# Minibinder designs against a DUF2218 protein

The target was a DUF2218 domain-containing protein from Alphaproteobacteria, and the chain used may represent one domain of it. Its binding site was formed mainly by helices and loops, with aromatic and aliphatic side chains lying among basic ones. All structures and outcomes described here were predicted by computation, and none was tested experimentally.

Target sequence: MGSTISKHVSEAIVRTEKAGRYLQQLSKHFGHKVPVQGDERQCHIGFPMGACTLEAEPGSNTLTLRLTAATAKDVGRLEEIVGGHLVRFAFREDLRVDWNSIGKA

Starting binder, a 70-residue minibinder: PADDFDVEEAYARAQSALIERFVKRYERRNGGPPTLEAFERIFHKIQRFMRAYARYLERVERRRLRALLQ

Backbone model:
């Protein structure tokens, strides 16, 4: 009897006029070590323990971050990695990256 | 016109350059590229310097703005 593999999903919606800049910075930064695909509006980052998608719709002033992983522990680790890097890149803003668990993707 | 001093750009360039230097050092010492875990450690290692550098850049920005207002 096989089991269905559940994914854990976490999402953060960050309002900033620099959403496109941060998307590019995250993409370039992690692209040194992990696969990154996409463009200045949407990109996918393939981490060993899961995945991250970033979306920065022009004119929306919104950076949407979505994480997926097989376990809650791995999603939590990705929250620390991606959120921590974003906060560091945005050192002149008081960005808060509030993650919301959505459960299964 | 004022100097085109961009604190965020200077910060991003310095961070990229510093990460690159530590990655090259890692490669010399270990015979290969860093794992994601080692790359994350490099990122964390430089953050104390990057915070101090950010404060320096902001001081430079304030000095330049003050000079423009005279």
């Amino acid at each position: 009897m096989g089991s269905t593999i559940s994914k854990h999903v976490s999402e953060a919606i960050v309002r900033t006029e620099k959403a496109g800049r941060y998307l590019q910075q995250l993409s370039k930064h992690f692209g040194h070590k992990v696969p990154v695909q996409g463009d200045e509006r949407q990109c996918h980052i393939g981490f060993p323990m899961g995945a991250c998608t970033l979306e920065a719709e022009p004119g929306s002033n919104t950076l949407t971050l979505r994480l997926t992983a097989a376990t809650a522990k791995d999603v939590g680790r990705l929250e620390e990695i991606v959120g921590g890097h974003l906060v560091r890149f945005a050192f002149r803003e008081d960005l808060r990256v509030d993650w919301n668990s959505i459960g299964k993707a | 016109p004022a100097d085109d001093f961009d604190v965020e750009e200077a910060y991003a360039r310095a961070q990229s350059a510093l990460i690159e230097r530590f990655v090259k050092r890692y490669e010399r010492r270990n015979g290969g590229p860093p794992t994601l875990e080692a790359f994350e450690r490099i990122f964390h290692k430089i953050q104390r310097f990057m915070r101090a550098y950010a404060r320096y850049l902001e001081r430079v920005e304030r000095r330049r703005l003050r000079a423009l207002l005279q």

The starting binder met the target through two helices and nearby loops. Its acidic residues paired with target Lys18, Arg21 and Arg92, while nonpolar side chains lay against target residues including His29, Pro48, Met49, Phe89 and Phe91. Each design was made from the running best and compared with it.

## The Arg92 edge and helix 1

The first design put proline in place of binder Glu58 and leucine in place of Glu61, and modeling suggested much looser binding. Both glutamates in helix 2 had formed salt bridges with target Arg92, whereas the variant could not be placed reliably on the target. Lost charge pairing and distortion of the helix by proline were both plausible causes. The starting binder remained the running best.

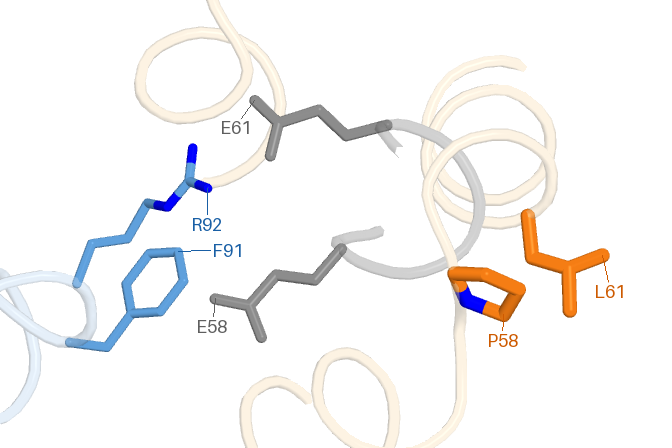
Pro58 and Leu61, laid onto the earlier pose, near target Phe91 and Arg92, with old side chains in gray, new ones in orange and target residues in blue. Here and below, any dashes link polar atoms that lie close in one sampled model; a bond that most other predictions lack is treated as absent in the text.

A binder carrying methionine in place of Ala12 and tyrosine in place of Glu61 was predicted to underperform the running best by a wide margin. Ala12, in helix 1, had only grazed target Gln25, and Glu61 had paired with Arg92. No dependable binding arrangement emerged, and the two replacements could not be judged separately. Neither was kept.

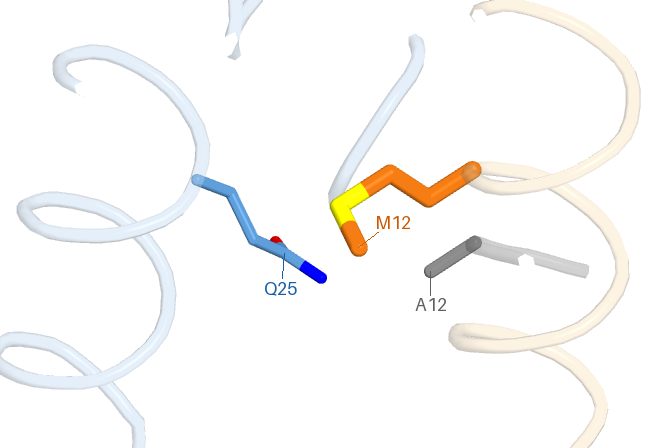
Methionine in place of binder Ala12, with target Gln25.

Phenylalanine in place of Ala12 was expected to strengthen the complex greatly. Where alanine had scarcely reached target Gln25, the ring packed against Gln25, Lys28 and Phe89, and binder Leu36 also gained contact with target Phe47. The larger side chain probably filled unused space, burying itself against an aromatic neighbor and the hydrocarbon portions of polar ones. This design became the running best.

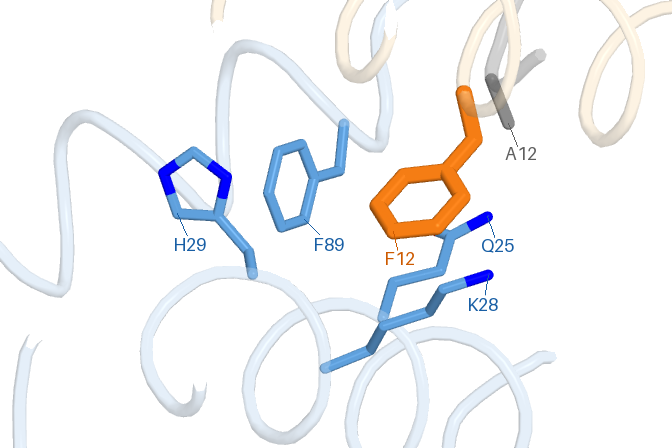
Phenylalanine in place of binder Ala12, with target Gln25, Lys28, His29 and Phe89.

Alanine in place of binder Glu61 was computed to be unfavorable. The salt bridge with target Arg92 disappeared, and the methyl group made no lasting contact of its own. Because alanine suits a helix well, the missing charge was a likelier explanation than damage to the fold. Glu61 was retained.

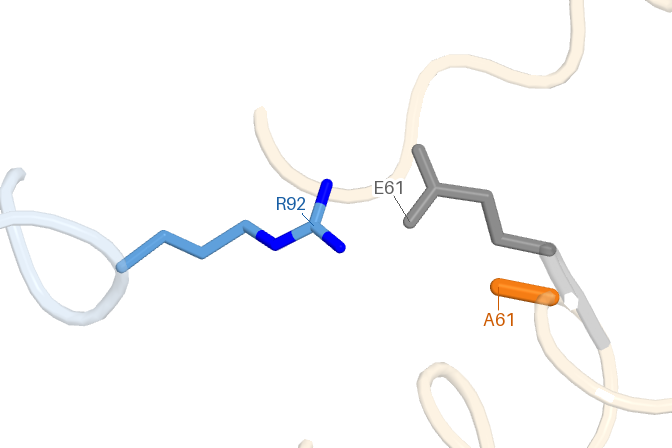
Alanine in place of binder Glu61, with target Arg92.

Leucine in place of binder Gln15 appeared, in the model, to hurt binding severely. The glutamine in helix 1 had rested against target Phe89, but the leucine variant had no well-defined position on the target. Leucine might ordinarily suit an aromatic neighbor, so the contacts did not explain this result. The replacement was discarded.

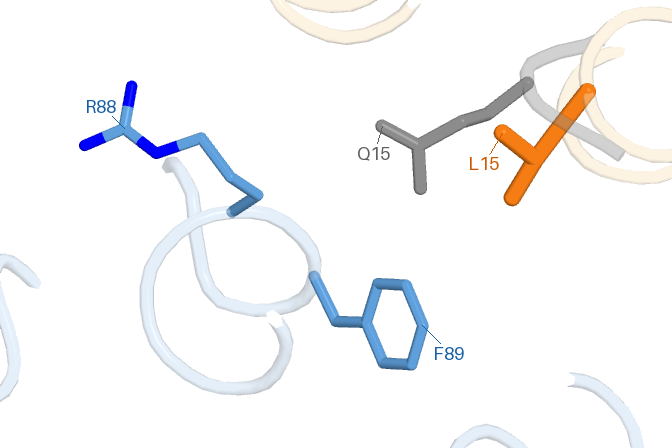
Leucine in place of binder Gln15, laid onto the earlier pose, with target Arg88 and Phe89.

## Along helix 2

The modeled complex suggested that glutamate in place of binder Phe39 loosened binding sharply. Phenylalanine had packed against target His29, Phe30 and Lys33, while glutamate reached only Lys33. Neighboring binder Glu40 also lost its hydrogen bond to target His85. A charged side chain was probably a poor substitute for a ring on this partly aromatic surface, even with a lysine nearby, and Phe39 stayed.

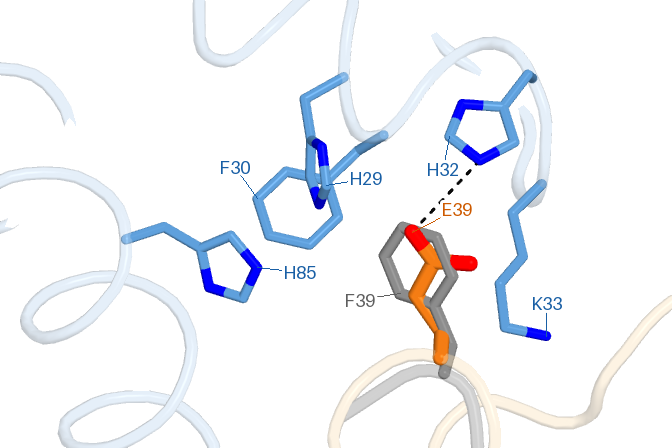
Glutamate in place of binder Phe39, with target His29, Phe30, His32, Lys33 and His85.

With leucine in place of Glu61, this time alone, the binder was predicted to fall far short of the running best. Leucine could not form the salt bridge with target Arg92, and the complex was no longer modeled with confidence. Together with the alanine result, this pointed to a need for negative charge here, although it did not explain why leucine cost more. Glu61 again stayed.

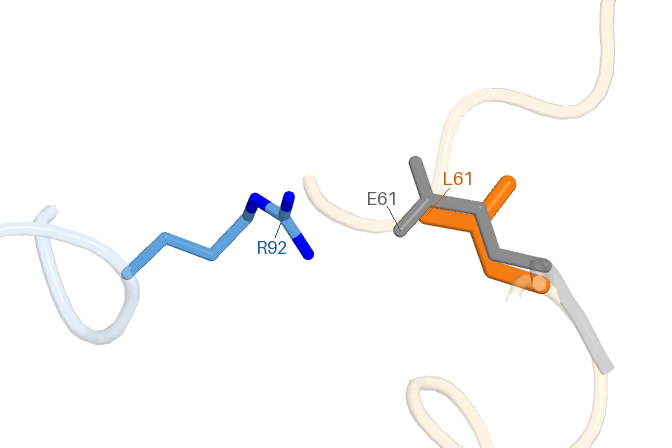
Leucine in place of binder Glu61, with target Arg92.

Phenylalanine in place of binder Leu36 was expected to make the complex much stronger. Leucine, near the start of helix 2, had contacted target Phe47, Pro48, Met49 and Ile81. The ring preserved these contacts and extended to Phe30 and Val34, suggesting that it filled this hydrophobic pocket more completely. The design, now carrying Phe12 and Phe36, became the running best.

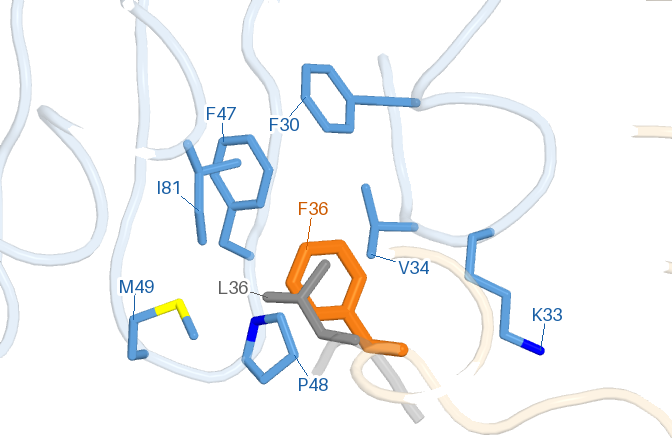
Phenylalanine in place of binder Leu36, with target Phe30, Val34, Phe47, Pro48, Met49 and Ile81.

Tryptophan in place of binder Ala54 had an unfavorable predicted effect. Alanine had sat against target Phe91, and tryptophan touched both Phe91 and Arg92. However, binder Glu58, one helical turn away, lost its salt bridge with Arg92. The bulky indole may have obstructed a pairing worth more than the added packing, and it was not adopted.

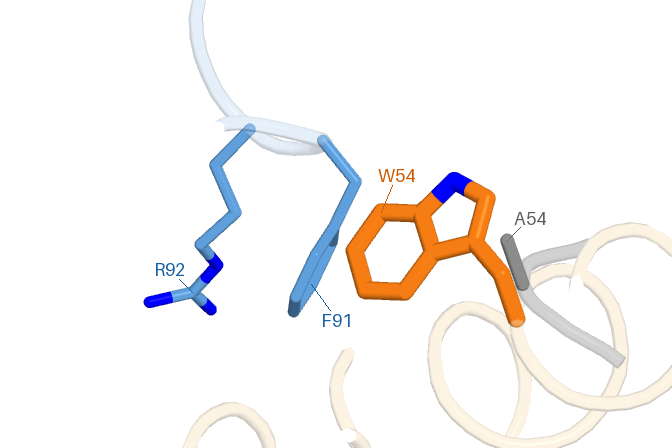
Tryptophan in place of binder Ala54, with target Phe91 and Arg92.

## The loops and adjoining helix ends

Tryptophan in place of binder Thr35 seemed very harmful to modeled binding. Threonine, in the loop leading into helix 2, had only brushed target Lys33, and tryptophan found no consistent partner. So small a change in contacts did not account for the result. Threonine often stabilizes the start of a helix, which offered one possible reason, and it was retained.

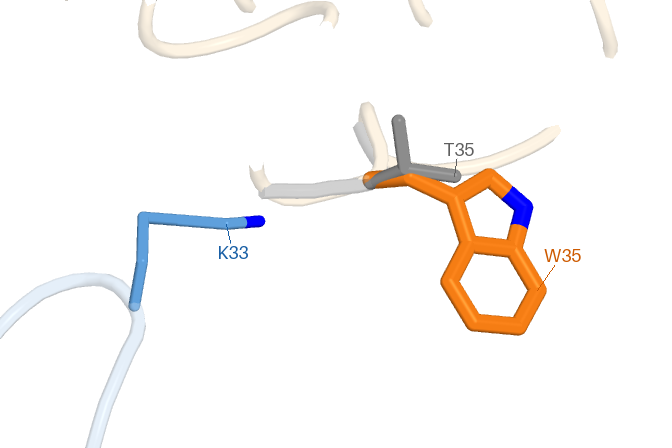
Tryptophan in place of binder Thr35, with target Lys33.

Modeling indicated that histidine in place of binder Val7 loosened binding. Valine, at the start of helix 1, had packed against target Phe91 and Arg92. Histidine lay against Arg92 and hydrogen-bonded to it, but gave up Phe91, while binder Glu58 and Glu61 lost their salt bridges with that arginine. The new bond apparently came at the expense of more useful interactions, so Val7 remained.

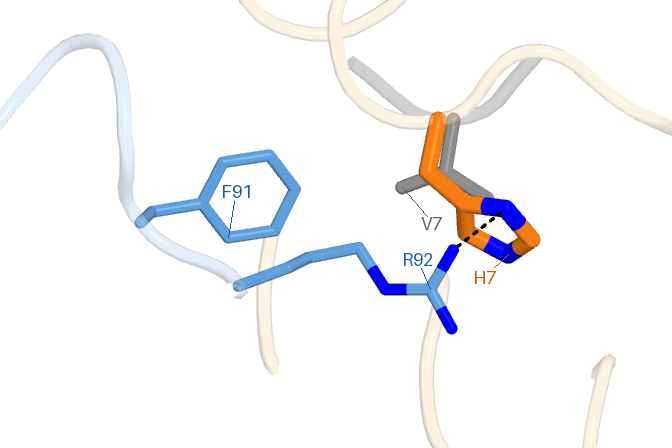
Histidine in place of binder Val7, with target Phe91 and Arg92.

A binder with tyrosine in place of Asp6 and tryptophan in place of Phe36 was predicted to perform far below the running best. The salt bridge from Asp6, in the N-terminal loop, to target Arg21 was lost with nothing stable to replace it. Trp36 kept the pocket contacts and added target Lys33, but binder Glu40 no longer hydrogen-bonded to target His85. Either lost charge or crowding in the pocket could have been responsible, and both replacements were dropped.

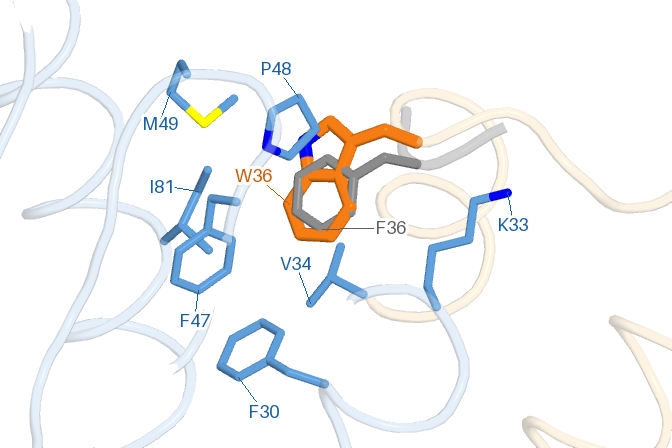
Tryptophan in place of binder Phe36, with target Phe30, Lys33, Val34, Phe47, Pro48, Met49 and Ile81.

## Helix contacts around Phe91 and Phe30

Glycine in place of binder Ala54, together with aspartate in place of Glu58, was expected to leave the complex about as strong as before. Glycine made only marginal contact with target Phe91, while the shorter acid still formed the salt bridge with Arg92. Preserving that charge pair may have mattered more than the packing of the alanine methyl group. The running best did not change.

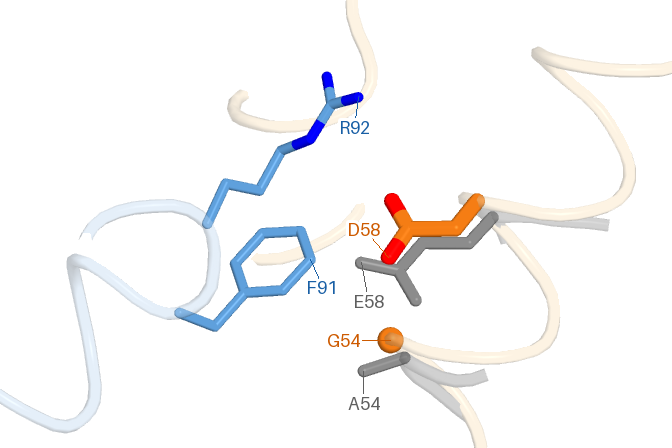
Glycine in place of binder Ala54 and aspartate in place of Glu58, with target Phe91 and Arg92.

Leucine in place of binder Phe39, combined with aspartate in place of Glu58, was computed to be strongly unfavorable. Phe39 had lain against target His29, His32 and Lys33, whereas leucine touched only Lys33. Asp58 maintained the pairing with target Arg92, and binder Glu8 gained contact with target Phe91. Since the preceding design had tolerated Asp58, loss of the ring was the likelier cause, though it was not tested alone. Neither replacement was carried forward.

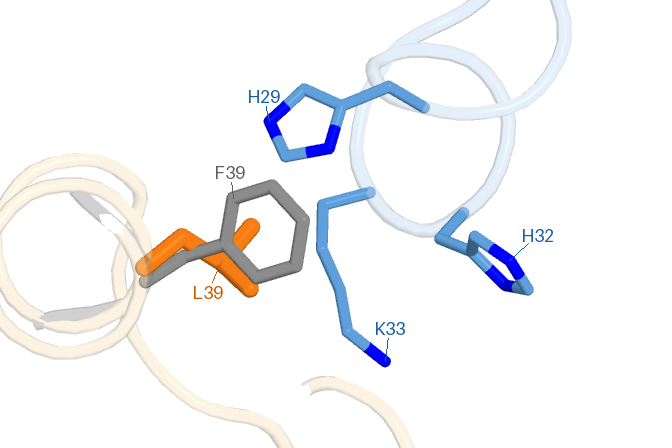
Leucine in place of binder Phe39, with target His29, His32 and Lys33.

Phenylalanine in place of binder Tyr11, with leucine in place of Phe36, appeared to reduce predicted binding. Position 11 still packed against target Phe91 without its hydroxyl group, but Leu36 no longer reached target Phe30 or Val34. The decline agreed with the earlier preference for phenylalanine in that pocket, although a contribution from position 11 could not be excluded. Tyr11 and Phe36 were retained.

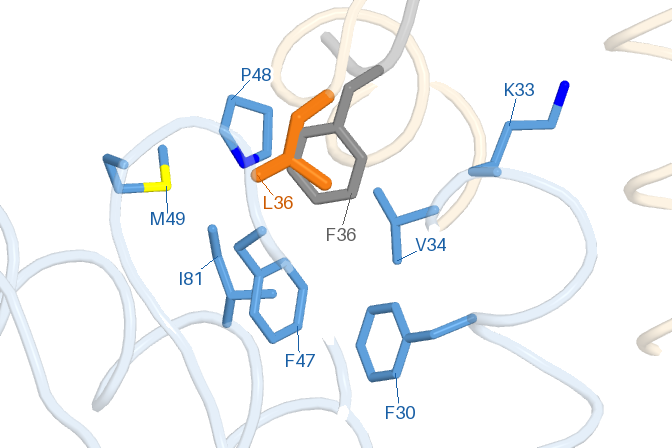
Leucine in place of binder Phe36, with target Phe30, Val34, Phe47, Pro48, Met49 and Ile81.

The modeled complex suggested that tryptophan in place of binder Phe39 and leucine in place of Glu40 tightened binding. Trp39 kept target His29 and Lys33 and exchanged His32 for Phe30, which binder Phe36 ceased to touch. Leu40 traded the hydrogen bond with target His85 for packing against Ile81. Broader hydrophobic coverage may have outweighed the lost bond, but neither replacement could be credited alone. Both entered the running best.

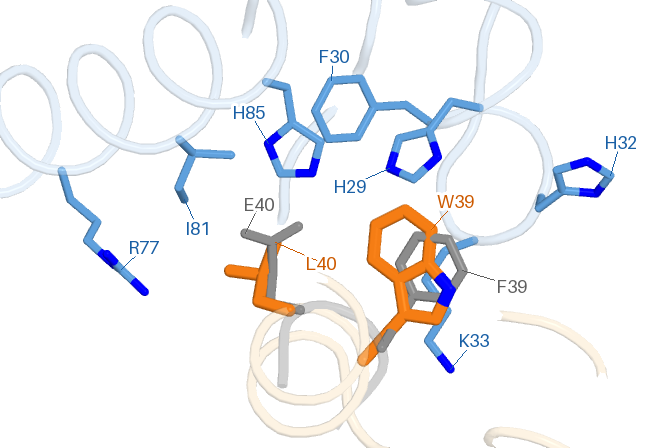
Tryptophan in place of binder Phe39 and leucine in place of Glu40, with target His29, Phe30, His32, Lys33, Ile81 and His85.

## Helix 1 near Lys18 and Arg21

The binder carrying lysine in place of Glu9 was predicted to underperform the running best considerably. Glutamate had only skimmed target Arg21, yet the variant yielded no trustworthy placement. Direct contacts explained little, although reversing a charge near this basic surface could have introduced longer-range repulsion. Glu9 was kept.

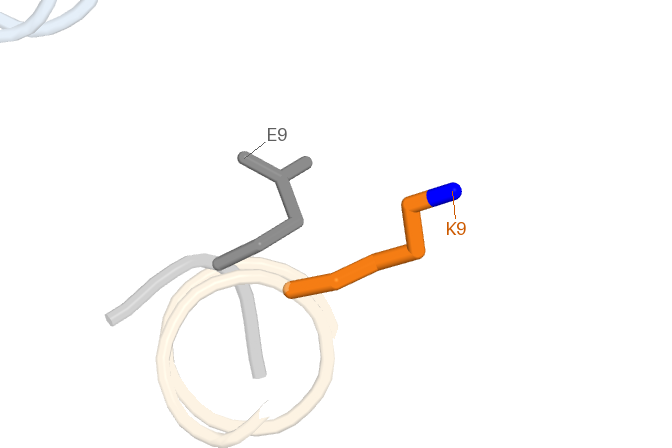
Lysine in place of binder Glu9, laid onto the earlier pose, with no target residue close enough to be drawn.

Threonine in place of binder Glu8 was expected to weaken the complex greatly. Glutamate had formed salt bridges with target Lys18 and Arg21 and packed against Lys18, Phe91 and Arg92. With threonine, the binding arrangement became uncertain, probably because a short, neutral side chain offered neither the charge nor the reach. This replacement was also discarded.

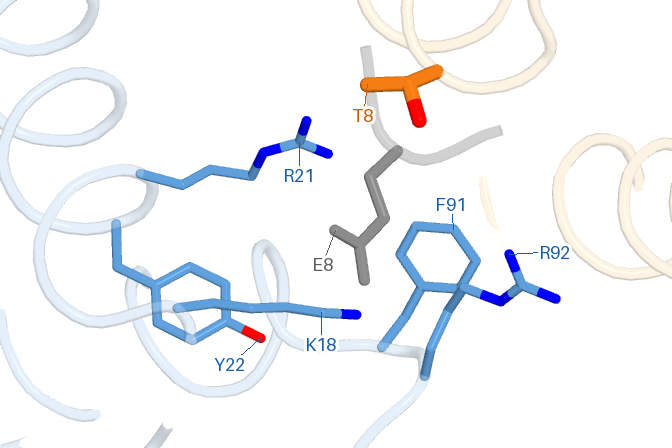
Threonine in place of binder Glu8, laid onto the earlier pose, with target Lys18, Arg21, Tyr22, Phe91 and Arg92.

## What the predictions favored

The best design overall carried Phe12, Phe36, Trp39 and Leu40. It was predicted to bind far better than the starting binder, and its interface was modeled with confidence.

Final binder sequence: PADDFDVEEAYFRAQSALIERFVKRYERRNGGPPTFEAWLRIFHKIQRFMRAYARYLERVERRRLRALLQ

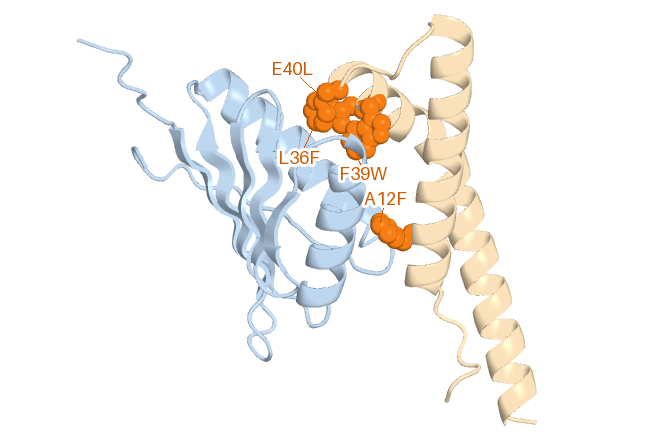
The whole final complex, with the target in pale blue, the binder in pale orange and side chains that differ from the start as orange spheres.

The predictions favored aromatic side chains at three binder positions: phenylalanine at 12 against target Gln25, Lys28 and Phe89, phenylalanine at 36 in the pocket around Phe47, Pro48 and Met49, and a large ring at 39 against His29 and Lys33. Trp39 was supported only together with Leu40, which packed against target Ile81. Binder Phe43 also lay against target His29, His85, Arg88 and Phe89, but was never varied.

Around this packing, the models favored acids facing the target's basic residues. Binder Glu8 paired with target Lys18 and Arg21, and Glu61 with Arg92. Asp6 and an acid at 58 made similar pairs, though neither was changed alone. Near target Phe91, valine at binder position 7 and a small residue at 54 left the salt bridges to Arg92 intact.

The predictions argued against neutralizing Glu8 or Glu61, reversing the charge of Glu9, giving up the ring at 39, or crowding target Arg92 from positions 7 and 54. They also favored keeping Gln15 and Thr35, where more hydrophobic replacements fared poorly for reasons the contacts did not reveal.